Student: The target is a DUF1795 domain-containing protein from Microcoleaceae.

Target sequence: MKKFLTILASTIAIATPTLFVDHTTLLAQAQTQESQLKTHAIGNLTFKAPRNWLENPRGASANSLHLHNKKFPDRGGGFAPKGLIRVLATISEENLETAMKPSSREIPKTTIKTERLTINGKKAVRLYESYDDGFPAGIVTYVATGKKETIMLQTLYSDSDTEKQVQQIQDSIRITK

Starting binder: MKKLLKLKEQNGIYLISYINDKGEEIHALAFLRSDGSFRYRSQDSDSKTVTKEEFEEFLKSLQ

Here is the predicted structure of the unmutated complex.
Amino acid sequence: MKKFLTILASTIAIATPTLFVDHTTLLAQAQTQESQLKTHAIGNLTFKAPRNWLENPRGASANSLHLHNKKFPDRGGGFAPKGLIRVLATISEENLETAMKPSSREIPKTTIKTERLTINGKKAVRLYESYDDGFPAGIVTYVATGKKETIMLQTLYSDSDTEKQVQQIQDSIRITK
Amino acid sequence: MKKLLKLKEQNGIYLISYINDKGEEIHALAFLRSDGSFRYRSQDSDSKTVTKEEFEEFLKSLQ
């Protein structure tokens, strides 16, 4: 990304009108960023994340998808390593309210913000959460994709440097059909 | 008066709990950005980006 800006500026190394160079550079950067993203799907929910992220085949199924930006530690427990992002997506045969209920084996959490929104005409709830252990923060979106079907996308993160990227993944959620 | 209950920091993420002027327990998160500003989210206000100076002044307002 920086190299495109530097290369464009260096390659043109002339008194080119900044307005034209800046416009061309912005278009190229947008196209490059889009090509570096992969669209993931679970049911009729899609989202975008960097192409080089690791999919966990152990968690992959028709009803679940696990994705992370770097190798998970071999040892469990403790605080999540700096910069680690975990994406979990699941389909539940439950309505929205039931799917949002805490599970019996859930790490204690605090809901900081609740956003009610509509995604492609579907009712959704987005929770901004903090946790006492593991990852300090997360954003979780539940989308009512059917009368008794809810798809959840959870993004957990451990570092403030990744907050914008996590928000971008959440904002990329779309419902097809 | 506002009263600080909890302030923890991990990798630029601040977990904050305090008693607001109405006597309510409020939980908040703040995220330090590379430009020194903070993204702030709390139970009692809209999410917003604040300057380092604004965030420090907020923390000072908590007992």
């Amino acid at each position: 990304m920086k190299k495109f800006l530097t290369i464009l500026a260096s390659t043109i190394a002339i008194a080119t009108p900044t307005l034209f160079v800046d416009h061309t550079t912005l278009l190229a950067q947008a196209q490059t960023q889009e090509s570096q993203l992969k669209t993931h799907a679970i049911g009729n929910l899609t989202f975008k994340a960097p192409r080089n992220w690791l999919e966990n085949p152990r968690g992959a199924s028709a009803n679940s998808l696990h994705l992370h930006n770097k190798k998970f530690p071999d040892r469990g427990g403790g605080f999540a390593p700096k910069g680690l992002i975990r994406v979990l997506a699941t389909i539940s045969e439950e309505n929205l309210e039931t799917a949002m209920k805490p599970s019996s084996r859930e790490i204690p959490k605090t809901t900081i913000k609740t956003e009610r929104l509509t995604i492609n005409g579907k009712k959704a709830v987005r929770l901004y959460e903090s946790y006492d252990d593991g990852f300090p923060a997360g954003i979780v979106t539940y989308v009512a994709t059917g009368k008794k079907e809810t798809i959840m996308l959870q993004t957990l993160y451990s570092d403030s440097d990744t907050e914008k990227q996590v928000q971008q993944i959440q904002d990329s959620i779309r419902i097809t059909k | 008066m506002k009263k600080l209950l909890k302030l923890k920091e991990q990798n630029g993420i601040y977990l904050i709990s305090y008693i607001n002027d109405k006597g309510e327990e409020i939980h908040a998160l703040a995220f330090l950005r590379s430009d020194g500003s903070f993204r702030y989210r709390s139970q009692d206000s809209d999410s917003k980006t604040v300057t380092k100076e604004e965030f420090e002044e907020f923390l000072k307002s908590l007992q």

Tutor: The structures and binding effects here are computed, not measured, and only experiments could confirm them.

Student: What do the binder mutations G12P, R33I and R41L do? Gly12 grazes the target's Ser160, and both arginines form salt bridges with its Glu163.

Tutor: Predicted binding is far weaker, and no reliable pose emerges. Leaving that acid without its partners may contribute, as may proline stiffening the loop.

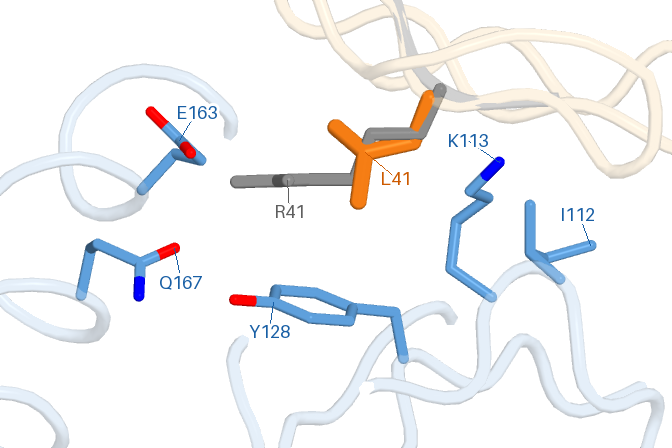
R41L on the earlier pose near target Tyr128 and Glu163, with the old side chain gray, the new orange and target residues blue. Throughout, dashed lines are the polar contacts of just the one model drawn; the text follows the consensus of the predictions, so the two can differ.

Student: And I13V, L29Q and R33N? Ile13 lies against target Pro136 and Tyr157 through Ser160, and Leu29 against target Ile112 and Ser130.

Tutor: The predicted effect is negative. The binder shifts: Val13 meets target Phe79 and Pro136, Gln29 makes only glancing contacts, and Asn33 trades the salt bridge for a hydrogen bond to target Ser160. Poorer hydrophobic packing probably contributes.

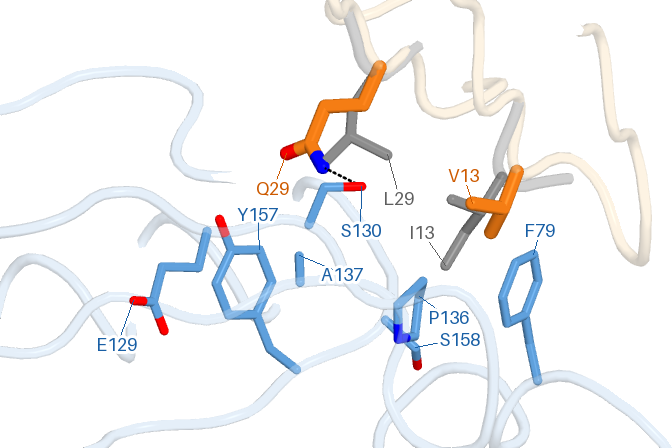
I13V and L29Q near target Phe79, Pro136 and Tyr157.

Student: What about F31H with R41Y? Phe31 contacts the target's Ala137, Tyr157 and Glu163, and Arg41 its Tyr128, Glu163 and Gln167.

Tutor: Computed binding goes up, making this candidate the reference, the design we build on. His31 hydrogen-bonds to target Tyr157, while Tyr41 rests on target Tyr128 and hydrogen-bonds to Glu163. Polar rings seem to suit this aromatic and acidic patch, though either mutation could be responsible.

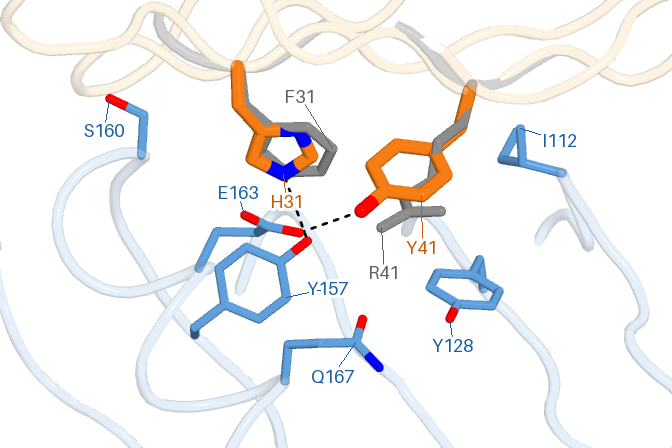
R41Y and F31H near target Tyr128, Tyr157 and Glu163.

Student: How about G12T, I13Y and V50M? The first two sit by target Ser160; Val50 has no lasting contact.

Tutor: They are expected to hurt badly, leaving no dependable pose. Tyrosine may be too bulky for isoleucine's niche, or threonine may strain the loop.

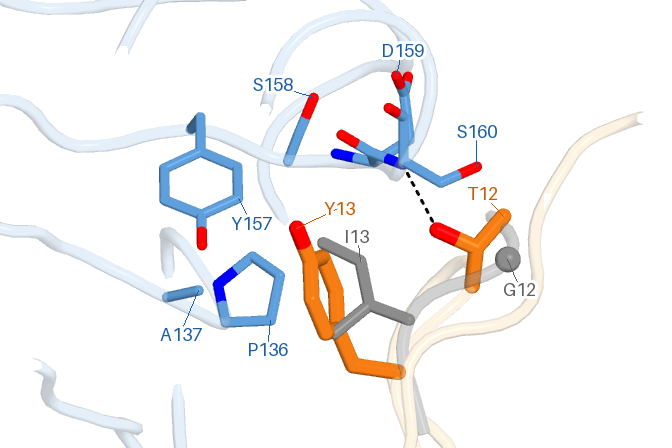
I13Y and G12T near target Pro136, Tyr157 and Ser160.

Student: And Q10R, I13F and L29S? Gln10 leans on target Phe79 and Pro136, while Ile13 and Leu29 supply hydrophobic packing.

Tutor: Computed binding goes down sharply, with no convincing placement. Three packing residues change together, so the cause is unresolved.

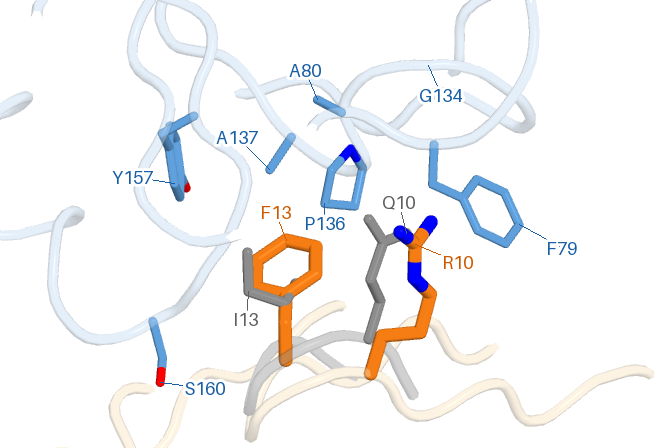
Q10R and I13F on the earlier pose, near target Phe79 and Pro136.

Student: What of R33E, K48Q and F58Y? Arg33 pairs with target Glu163 but lies near the target's like-charged Lys164. The others lack steady contacts.

Tutor: Predicted binding is about the same, so the reference stays. Glu33 pairs with target Lys164 and binder Arg39 takes over Glu163, plausibly an even exchange. Gln48 and Tyr58 reach target Leu8 and Phe4, respectively, without evident benefit.

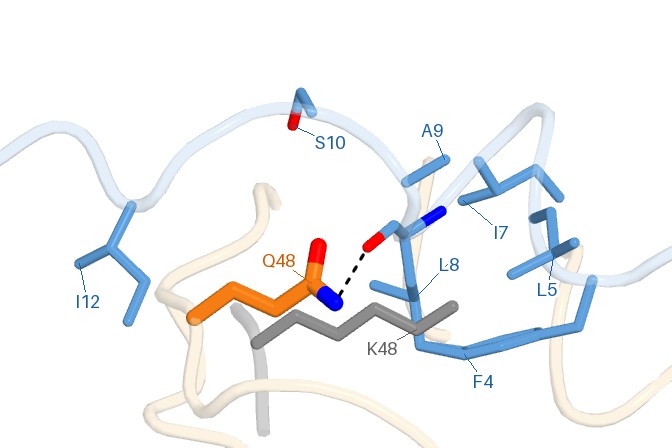
K48Q near target Leu8.

Student: Do K48R and V50I matter? Neither original residue holds on to the target.

Tutor: The predicted effect is roughly neutral, and neither is kept. The replacements make no lasting contact either, which probably explains it.

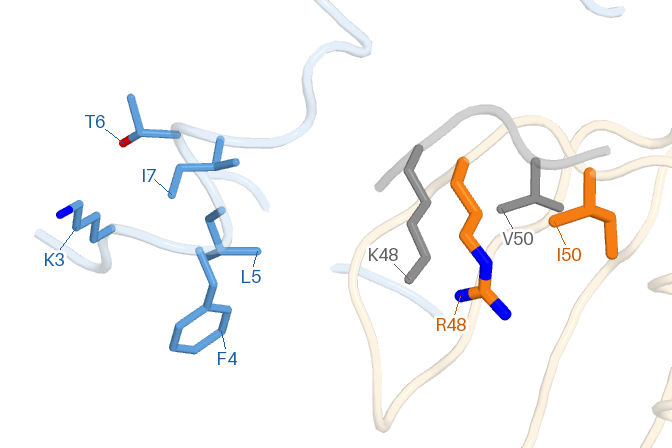
K48R and V50I with target Lys3 through Ile7.

Student: What about K8R, G12P and Q43W? Lys8 and Gly12 only brush the target, whereas Gln43 hydrogen-bonds to its backbone at Thr111 and Ile112.

Tutor: The predicted effect is strongly negative, and the pose is uncertain. Tryptophan may crowd that target strand, although G12P also appeared in an earlier large loss.

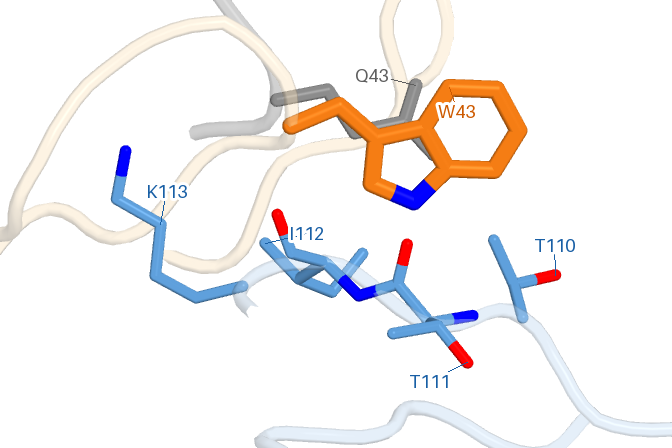
Q43W on the earlier pose, near target Thr111 and Ile112.

Student: And N11Q, Y41H and V50I? Asn11 hydrogen-bonds to target Ser158 and Ser160, and Tyr41 to target Glu163.

Tutor: Predicted binding is weaker. Gln11 gains a hydrogen bond to target Lys82 but loses one to Ser160. His41 still touches target Tyr128 but loses the bond to Glu163, perhaps because it is shorter. Either loss could matter.

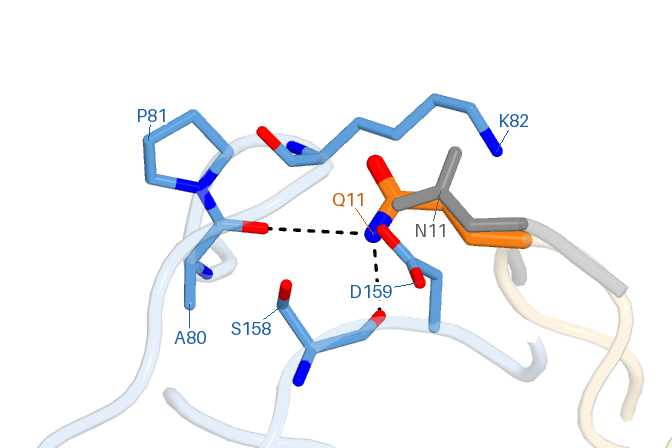
N11Q near target Lys82, Ser158 and Asp159.

Student: How do K2R, L29K and S42H fare? Lys2 has no stable contact, Leu29 rests on target Ile112, and Ser42's backbone bonds to target Lys113.

Tutor: They are expected to hurt greatly, and no trustworthy pose remains. Placing a charge against that hydrophobic isoleucine is a plausible cause.

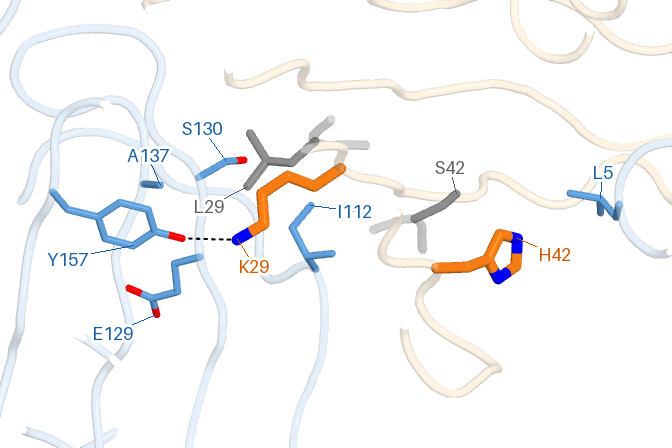
L29K and S42H near target Ile112 and Ser130.

Student: What about K2L, Y40D and F58M, all at positions without steady target contacts?

Tutor: Computed binding goes far down, with no clear pose. The contacts don't explain it; replacing two aromatics might destabilize the binder's own fold.

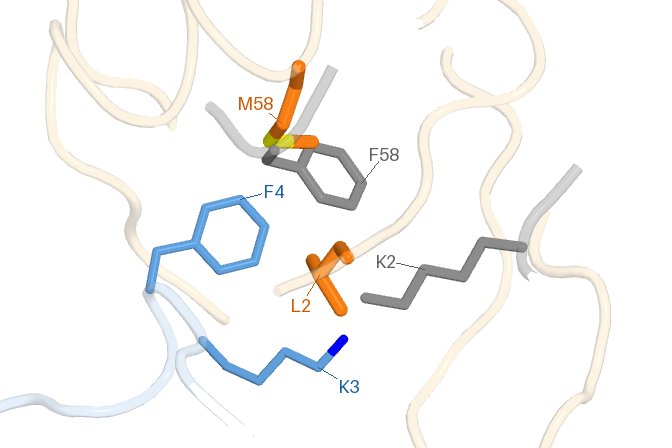
K2L and F58M on the earlier pose, near target Lys3 and Phe4.

Student: And Q10N, H31L and Y40F? Gln10 touches target Phe79 and Pro136, His31 hydrogen-bonds to target Tyr157, and Tyr40 has no regular target partner.

Tutor: These are expected to help, and the candidate becomes the reference. Leu31 nestles against target Tyr157, Ser160 and Glu163, suggesting that packing suffices without the hydrogen bond. Asn10 only skims the target and Phe40 stays unengaged, so the source of the gain is unclear.

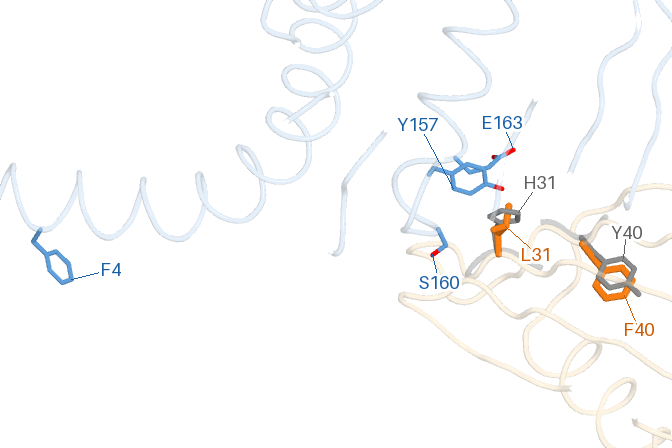
H31L and Y40F with target Phe4, Tyr157 and Glu163.

Student: What does I13M with Y41W do? Ile13 fits among the target's Pro136, Ala137 and Tyr157 through Ser160; Tyr41 contacts its Lys113, Tyr128 and Glu163.

Tutor: Predicted binding is much weaker, without a credible pose. Methionine may fit the niche poorly, and tryptophan adds bulk while removing the hydroxyl available to target Glu163.

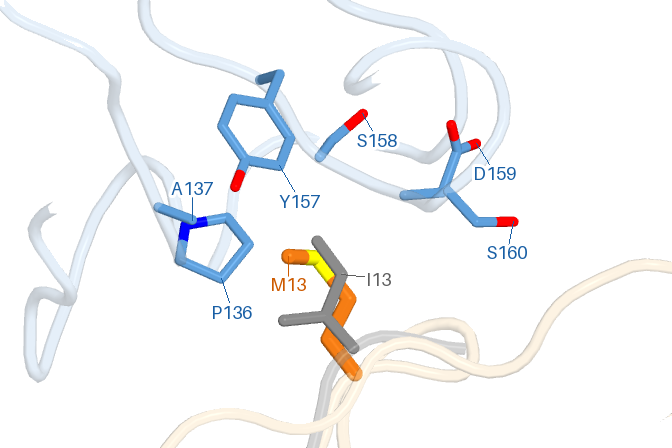
I13M near target Pro136, Ala137 and Tyr157.

Student: How about L15A, L32D and S34Y? Leu15 grazes the target, Leu32's backbone bonds to target Ser160, and Ser34 has no lasting contact.

Tutor: The predicted effect is positive, so all three join the reference. Asp32 keeps the backbone bond, Ala15 makes no steady contact, and Tyr34 lies against target Asp161. Binder Lys8 also gains a bond to the backbone of target Asp132. The added contacts may help, but no mutation is isolated.

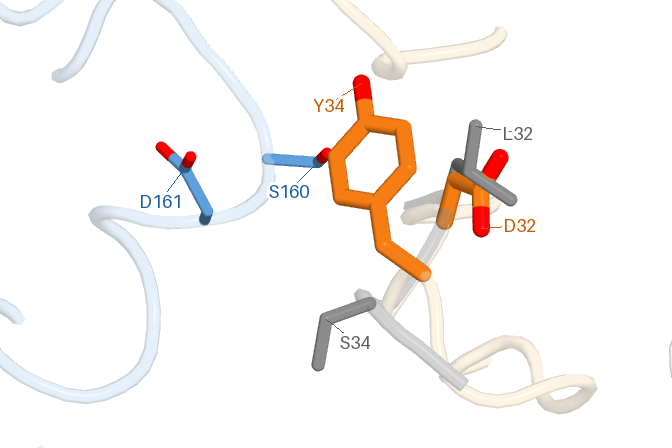
L32D and S34Y near target Ser160 and Asp161.

Student: And D32I with R33Q? Asp32 makes that backbone bond, and Arg33 still pairs with target Glu163.

Tutor: Computed binding goes down. Ile32 preserves the bond, but Gln33 has no stable contact, making the lost salt bridge a likely contributor.

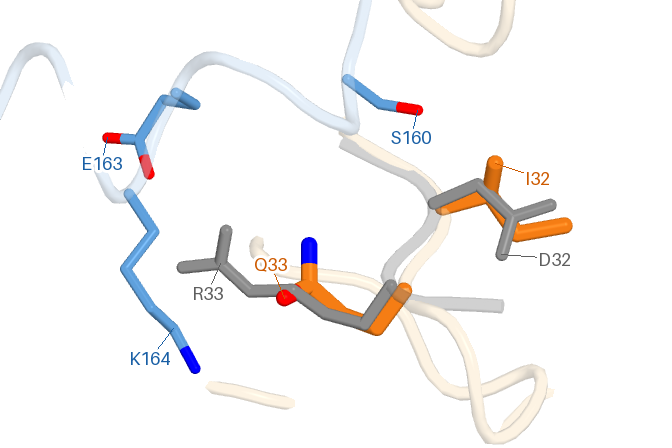
R33Q and D32I near target Ser160, Glu163 and Lys164.

Student: What of I13V, A28S and L29I? Ile13 fills its niche, while Ala28 brushes target Ile112 and Leu29 presses against it.

Tutor: Predicted binding is far weaker, with no reliable placement. The changes are chemically modest, so exact shape may matter along these strands.

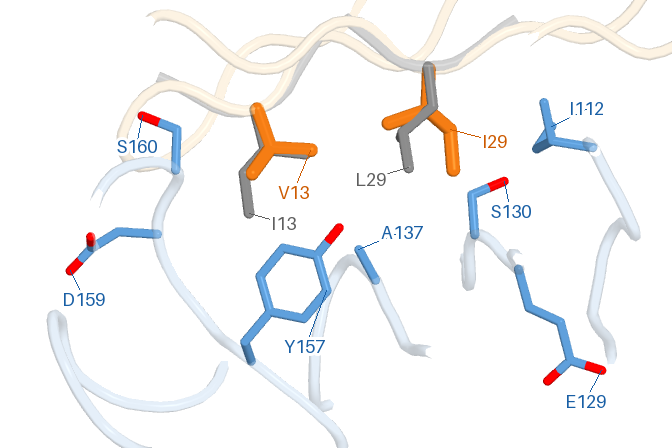
I13V and L29I on the earlier pose, near target Ile112 and Tyr157.

Student: How do G12A, D32N and S42N fare? Gly12 grazes target Ser160, Asp32 bonds to it, and Ser42 now just skims target Ile112.

Tutor: The predicted effect is strongly negative. Asn32 keeps its bond and Asn42's backbone bonds to target Lys113, but binder Asn11 loses both bonds to target Ser160. Glycine may permit a turn that alanine resists.

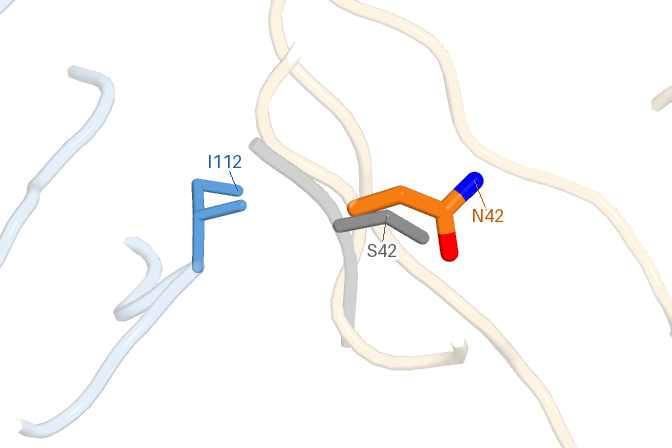
S42N near target Ile112.

Student: And G12H, L31I and D46T? Gly12 and Leu31 adjoin target Ser160, Leu31 also meets target Glu163, and Asp46 brushes target Lys113.

Tutor: Computed binding goes down steeply. Ile31 keeps its packing and adds target Tyr157, while His12 and Thr46 hold no contacts. Binder Asn11 again loses both bonds to target Ser160, which points toward the missing glycine.

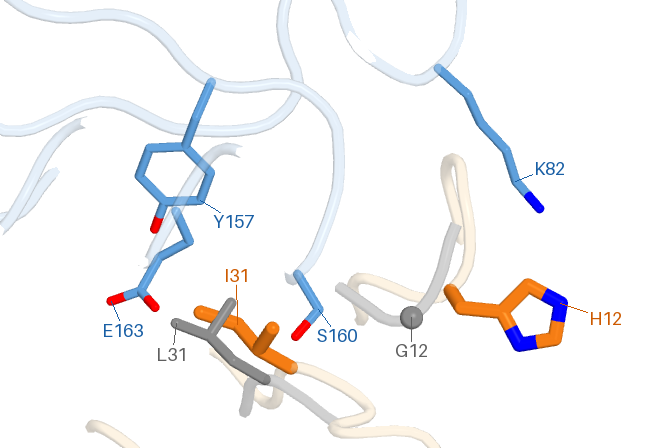
L31I and G12H near target Tyr157, Ser160 and Glu163.

Student: Which design comes out best overall?

Tutor: The one carrying Q10N, L15A, F31L, L32D, S34Y, Y40F and R41Y. Its modelled interface is confident, and its predicted binding is far stronger than the starting binder's.

Final binder: MKKLLKLKENNGIYAISYINDKGEEIHALALDRYDGSFRFYSQDSDSKTVTKEEFEEFLKSLQ

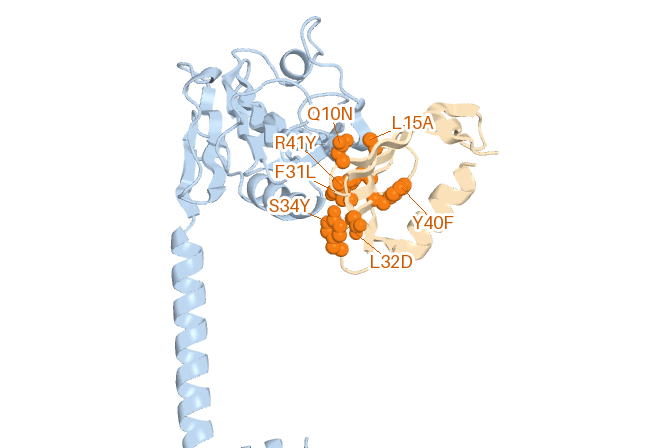
The final complex, with the target pale blue, the binder pale orange and side chains that differ from the start as orange spheres.

Student: So what does this target want from a binder?

Tutor: Mutations came in groups, so individual preferences are inferences. The predictions favor Asn11 and a flexible Gly12, forming a loop that hydrogen-bonds to target Ser158 and Ser160. They favor closely fitting hydrophobic side chains: Ile13 by target Pro136 and Tyr157, Leu29 on target Ile112, and Leu31 by target Ser160 and Glu163. That glutamate is best served by a hydroxyl-bearing ring at binder position 41 and a positive partner such as Arg33. Tyr34 may usefully extend the interface to target Asp161.

They disfavor replacing the binder's Gly12, reshaping Ile13, putting polar or beta-branched residues at 29, neutralizing Arg33, or swapping the aromatic at 40 for an acid, even though that position makes no steady target contact.